User: How does this 65-residue minibinder sit on its target, a DUF4176 domain-containing protein from Paenibacillus?

Target: MTVNYEQDLLPIGSVVRIKEWKQKLMIYGRLQNDTESQGTWDYVACYYPHGNLTEDSNVFFNHEDIKDVIFKGFEDHEEVAFRKILAEAIKEAE

Starting binder: QALEGFPPRAEGLKPRKATSEIRIEFAMGLNRARALLRLLKKAGSPVYDELIKATEKRIKELEAQ

Backbone model:
């Protein structure tokens, strides 16, 4: 089941836990491709609290992998507008 | 045809660590990147200036493939 990108996509800065992962994660990227899996991921996150101190501190995952949303990131009119643009761009290519 | 140049969502895959050998890339194929560029320019806000530049660069890269 696919994520509704306008309604469900978490803002960057959100802190989450995902299933089977010990470390808390902070979302810093969305709708990103990794070069090896050949797929689009809903989220890329760094480990909380140290961030991208090392290259190995980054995780790709999807919305359904999220166990808990500990903190929902900053969301203002710019984030809401941007999510609408993203959703529309994706829909127009279908 | 909407899927040409657009990588599919990584459905059913377990979360994976991004190592130094794995690069994070712009995930839109050519059609979606062009739609994004048009919509960003239509919005007319300077907050999108850097994204517009990045999207134009990505479109050129995709056209060269």
């Amino acid at each position: 089941m696919t994520v509704n990108y306008e309604q469900d996509l978490l803002p960057i800065g959100s802190v989450v836990r995902i299933k089977e992962w010990k470390q808390k994660l902070m979302i810093y990227g969305r709708l990103q491709n990794d070069t090896e899996s050949q797929g689009t991921w809903d989220y890329v996150a760094c480990y909380y609290p140290h961030g991208n101190l090392t290259e190995d501190s980054n995780v790709f995952f999807n919305h359904e992998d999220i166990k808990d949303v500990i903190f929902k990131g900053f969301e203002d009119h710019e984030e809401v507008a941007f999510r609408k643009i993203l959703a529309e761009a994706i829909k127009e290519a279908e | 045809q909407a899927l040409e140049g657009f990588p599919p969502r990584a459905e059913g895959l377990k979360p994976r660590k991004a190592t130094s050998e794995i690069r994070i890339e712009f995930a839109m194929g050519l059609n979606r990147a062009r739609a994004l560029l048009r919509l960003l320019k239509k919005a007319g806000s300077p907050v999108y200036d850097e994204l517009i530049k990045a999207t134009e660069k990505r479109i050129k890269e995709l056209e060269a493939q």

Reply: A long binder loop drapes over target T40, W41 and F60, a short strand pairs with target N33 and T35, and two helices lie against the target's C-terminal helix. All structures and binding outcomes here are computational estimates, with no measurement behind them. Each variant is compared with its parent, the best design so far.

User: What does the substitution I22S do?

Reply: It gives a predicted gain and becomes the parent. In the binder's loop, isoleucine rests against target D34, E36 and F60, whereas serine hydrogen-bonds to D34. A small hydroxyl group able to reach D34 probably suits this acidic spot better than a hydrocarbon does.

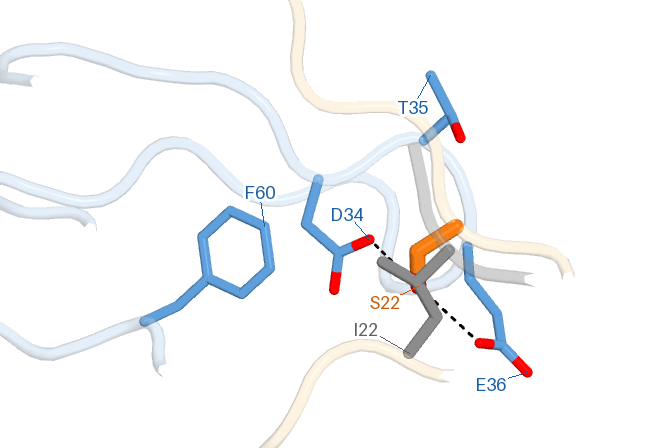
I22S beside target D34, E36 and F60, with the old side chain gray, the new one orange and target residues blue. In every panel, a dashed line is a polar contact in that particular model; the text counts only contacts that most of the models share.

User: And L13Q with M28F?

Reply: This is another predicted gain, and both are kept. Binder Q13 preserves leucine's contact with target W41 and adds a hydrogen bond to the Q38 backbone. In the loop after the binder's strand, M28 has no lasting partner, while F28 reaches target I90. Either addition could help.

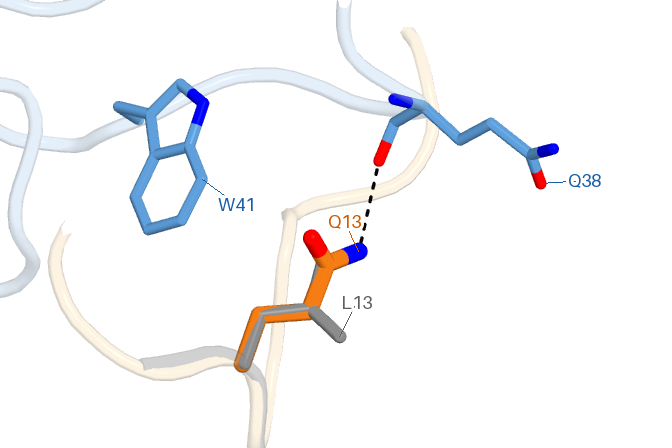
L13Q beside target Q38 and W41.

User: What happens with Q13I?

Reply: Predicted binding is about the same, so Q13 stays. Isoleucine still touches target W41 but cannot hydrogen-bond to Q38, which suggests that bond contributes little.

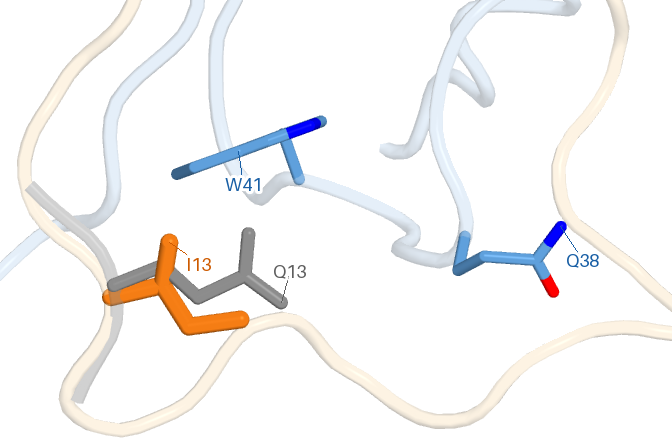
Q13I with target Q38 and W41.

User: How about K14P?

Reply: The prediction is level, and the parent stands. Lysine and proline alike only graze target W41 from this loop position, though binder A10 picks up contact with target G39.

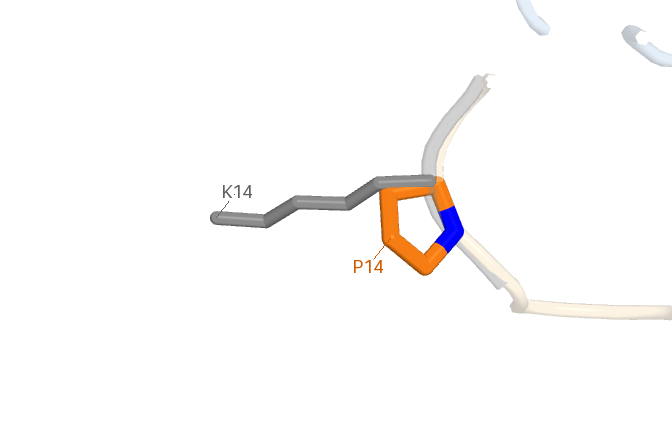
K14P, with no target residue near enough to draw.

User: And S45D?

Reply: There is no real predicted change, so S45 remains. Neither side chain engages the target from this loop between the binder's helices.

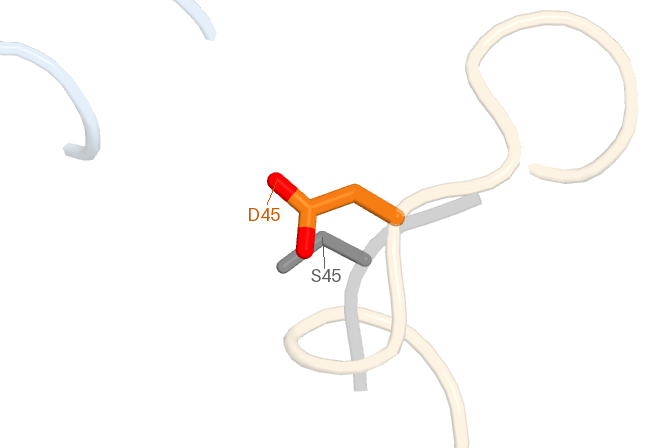
S45D, with no target residue in drawing range.

User: What about R9N with V47Y?

Reply: The pair brings a predicted loss and is dropped. Binder R9 forms salt bridges with target D42 and E64; the shorter, neutral asparagine loses them, and neighbouring A10 lets go of target T40, W41 and N62. On the binder's second helix, Y47 meets target E78 more fully than valine, but the loosened loop probably outweighs that.

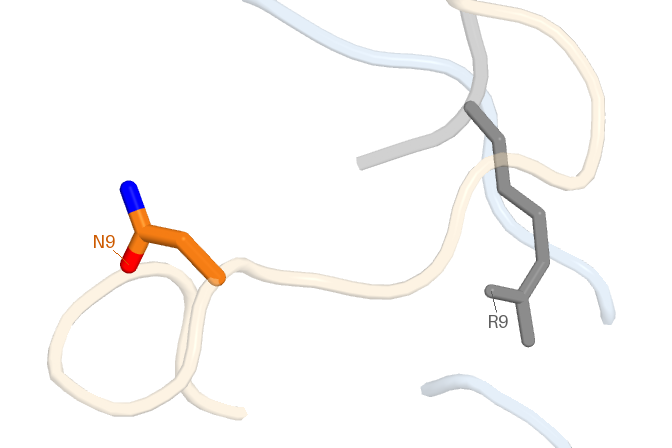
R9N, with the old binder overlaid on the new pose and no target residue close enough to show.

User: How do A10G, I24R and E25D fare?

Reply: A loss is predicted, so the parent stays. Flexible G10 gives up alanine's hold on target T40, W41 and N62. In the binder's strand, R24 trades target Q32 for V44 and a hydrogen bond to Y28, while D25 retains only its backbone bond to target N33, losing T35. The blame cannot be assigned to one substitution.

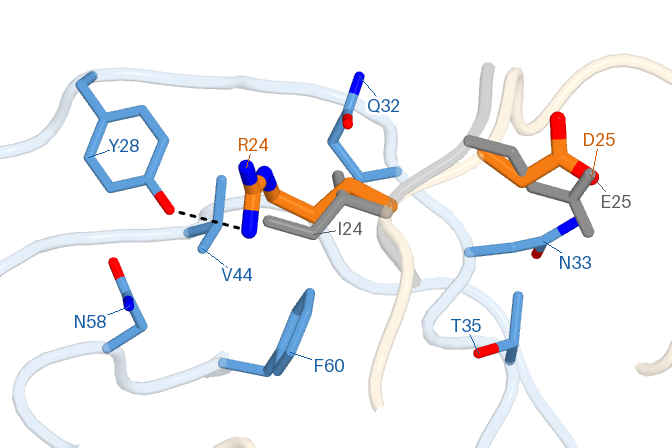
I24R and E25D among target Y28, Q32, N33, T35, V44 and F60.

User: What if K14P comes with N31K and A33S?

Reply: Together they yield a predicted gain, and all carry forward. On the binder's first helix, N31 only brushes target A93, while the longer lysine lies against it and hydrogen-bonds to its backbone. Lysine generally suits the exposed carbonyls at a helix's end. That is a plausible cause, though not isolated: binder P14 still just skims target W41, and binder position 33 stays out of contact.

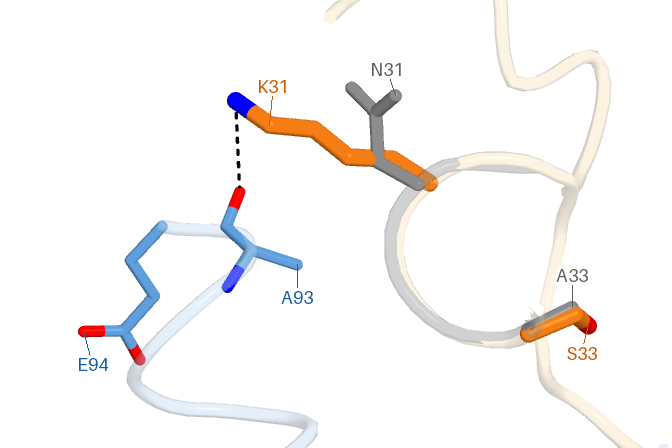
N31K and A33S with target A93 and E94.

User: And R16H with S22Y?

Reply: This variant is set aside as a predicted loss. In the binder's loop, histidine replaces arginine's salt bridge to target D34 with hydrogen bonds to D34 and E36. Tyrosine abandons serine's bond to D34 for target E36 and N58. A weaker grip on D34 may be the common cost.

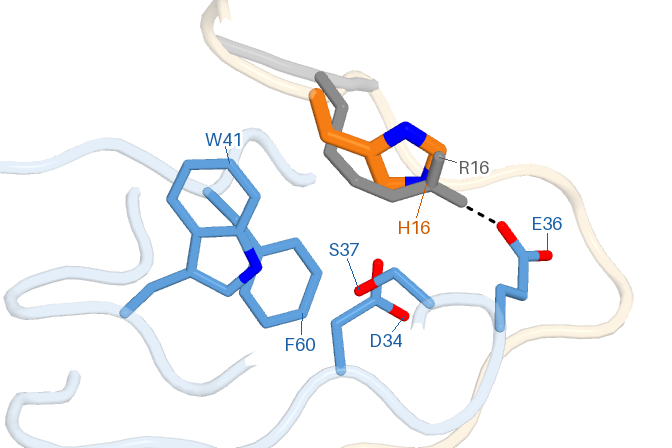
R16H among target D34, E36, S37, W41 and F60.

User: What do P8Y and A18H do?

Reply: They produce a predicted loss, and neither is kept. Both loop positions retain their backbone bonds, to target T40 and N58 respectively, and histidine touches N58 and F60 as alanine does. The contacts leave this result unexplained.

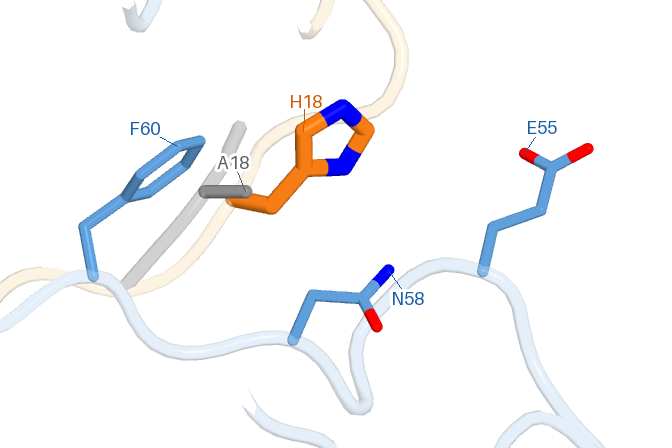
A18H near target E55, N58 and F60.

User: How about R16K with V47H?

Reply: The parent holds, as this is a predicted loss. Lysine forms salt bridges with target D34 and E36 but lacks arginine's side-chain contact with F60, and binder H47 adds a hydrogen bond to target E78. Arginine's broad, flat end may matter beyond its charge, although H47 could also be responsible.

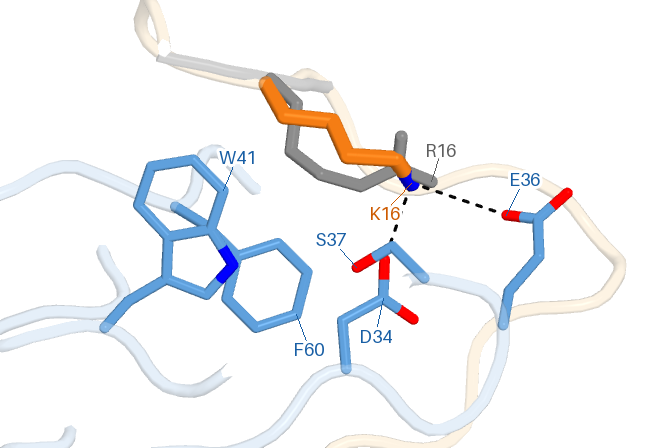
R16K beside target D34, E36, W41 and F60.

User: What comes of S22T, K31N and L40A?

Reply: A predicted loss follows, and none is retained. Threonine hydrogen-bonds to target E36 instead of D34. On the binder's first helix, asparagine gives up the bond to target A93, and alanine no longer reaches target I85 as leucine does. Each could contribute.

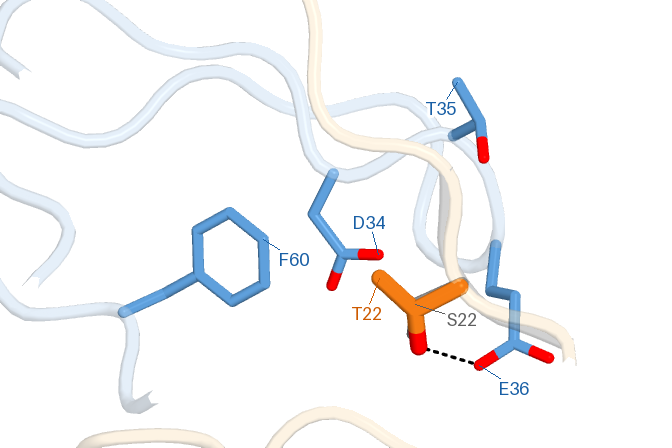
S22T with target D34, E36 and F60.

User: And E11A with K31S?

Reply: These are discarded after a predicted loss. The binder's loop residue E11 touches target M1, whereas alanine only skims target N62 and E64. Serine loses lysine's hydrogen bond to target A93, so shorter reach may hurt at either site.

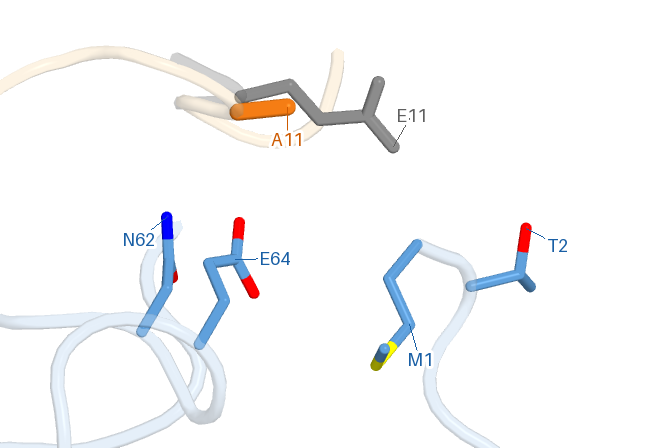
E11A near target M1, N62 and E64.

User: What about Q1Y with F28E?

Reply: The predicted loss is large, and the parent stays. Binder position 1 has no lasting contact either way. E28 leaves target I90 to hydrogen-bond with N33, and binder A27 loses its backbone pairing with target L31. Putting a charge in place of a ring at a hydrophobic patch is the likelier cause.

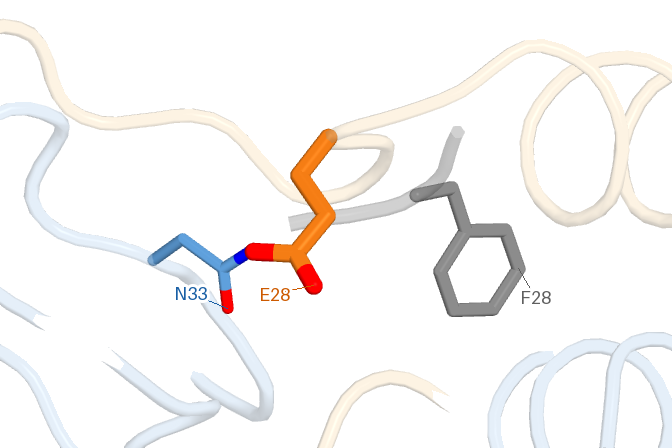
F28E beside target N33, with the old binder overlaid on the new pose.

User: And F28L with A43I?

Reply: This too is a large predicted loss and goes no further. Leucine only grazes target L86 and I90, where phenylalanine sits against I90. Binder I43, on the first helix, makes fuller contact with target I85 than alanine. Hydrophobicity without the ring's reach seems insufficient at position 28, though a cost from I43 is possible.

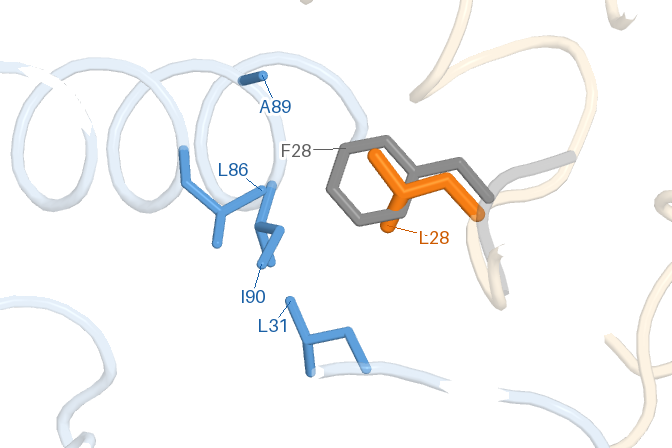
F28L among target L31, L86, A89 and I90.

User: How do L3P and F6E fare?

Reply: They earn a predicted gain and form the new parent. In the binder's N-terminal loop, P3 settles against target A93 and E94, where leucine has no stable contact. E6 loses phenylalanine's faint touch on target N33, and binder R16 fits more closely against target D34. The proline contact may help, but the two effects are not separated.

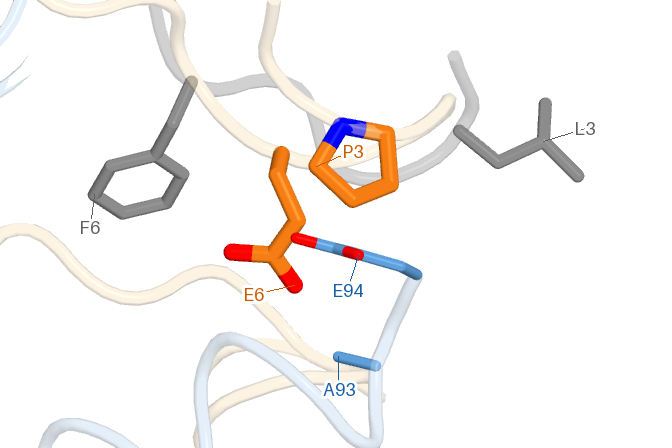
L3P and F6E with target A93 and E94, the old binder overlaid on the new pose.

User: What does L40Y do?

Reply: It registers a predicted loss, so L40 stays. Tyrosine keeps target I85 and adds F82, and binder L36 and L39 also gain contacts. These additions do not explain the loss, but they show that more contact need not improve a prediction.

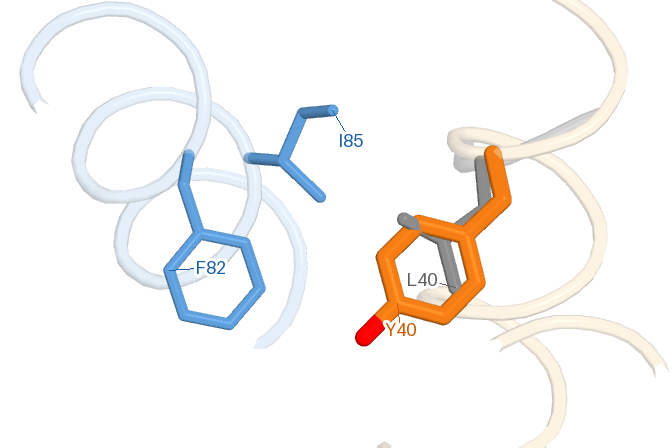
L40Y beside target F82 and I85.

User: What about A10Y, K17H and K31W?

Reply: A large predicted loss rules this variant out. Binder Y10 keeps alanine's backbone bonds and spreads onto target S37 and Q38, while binder R16 loses packing against target D34 and S37. Loop position 17 moves from target D56 to W21 and Y47, and W31 lacks lysine's bond to target A93. Crowding in the loop and that missing bond are both possible causes.

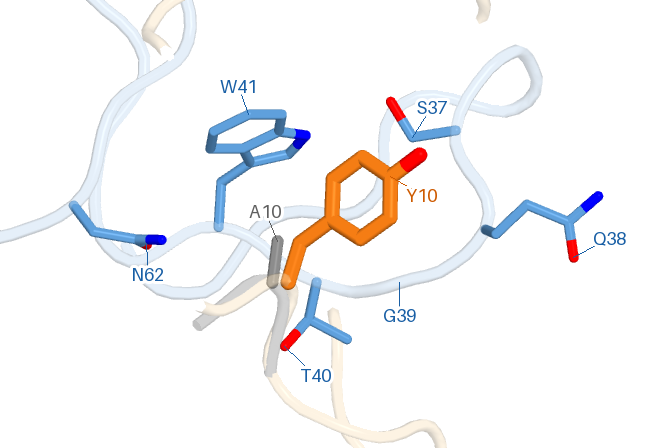
A10Y among target S37, Q38, G39, T40, W41 and N62.

User: And R23K with R32F?

Reply: The result is a predicted loss, leaving the parent in place. In the binder's strand, lysine holds target T35 just as arginine does. On the first helix, F32 keeps target I90 but swaps A93 for A89. Binder A27 loses its backbone bond to target L31 and binder F28 loses target L86, so the cost may be indirect.

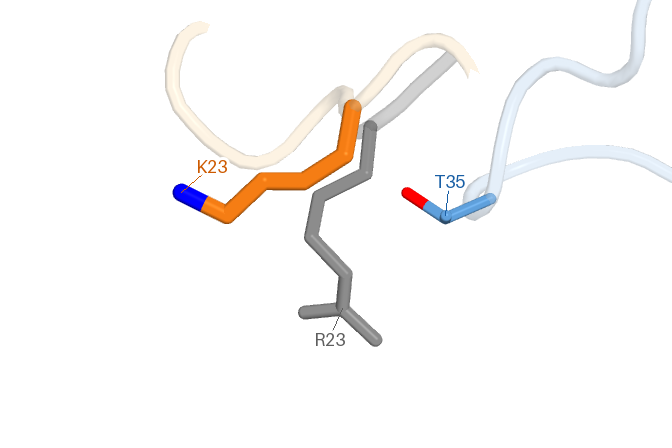
R23K beside target T35.

User: Which design is best overall?

Reply: The one carrying L3P, F6E, L13Q, K14P, I22S, M28F, N31K and A33S. It shows a large predicted gain over the start, with a confidently modelled interface.

Its sequence is: QAPEGEPPRAEGQPPRKATSESRIEFAFGLKRSRALLRLLKKAGSPVYDELIKATEKRIKELEAQ

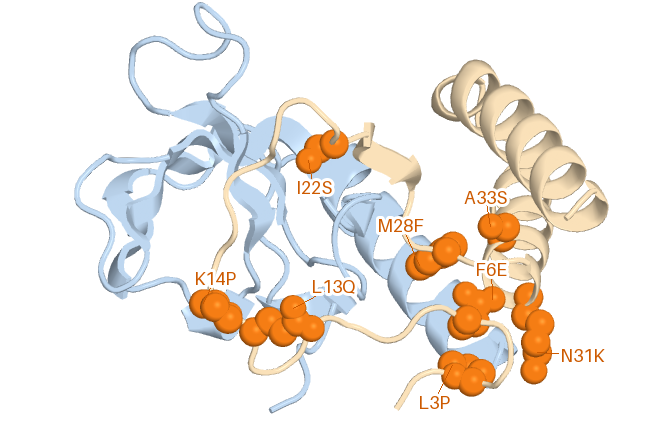
The final complex, with the target pale blue, the binder pale orange and side chains that differ from the start as orange spheres.

User: What does this target want from a binder?

Reply: The predictions favor a loop and strand held by backbone hydrogen bonds to target L31, N33, T35, T40, N58 and F60. Target acids are best met by binder R9 at D42 and E64, and by binder R16 and a small S22 at D34. Along the target's terminal helix, they favor an aromatic binder F28 at L86 and I90, a long donor such as binder K31 at A93, and binder L40 at I85, possibly helped by P3.

Binder positions 13, 14 and 45 tolerate the substitutions tried. The predictions argue directly against isoleucine at 22 and tyrosine at 40. Less certainly, because the substitutions come in groups, they argue against replacing R9, R16 or K31, putting glycine or a bulky ring in place of A10, and especially giving up the ring at 28.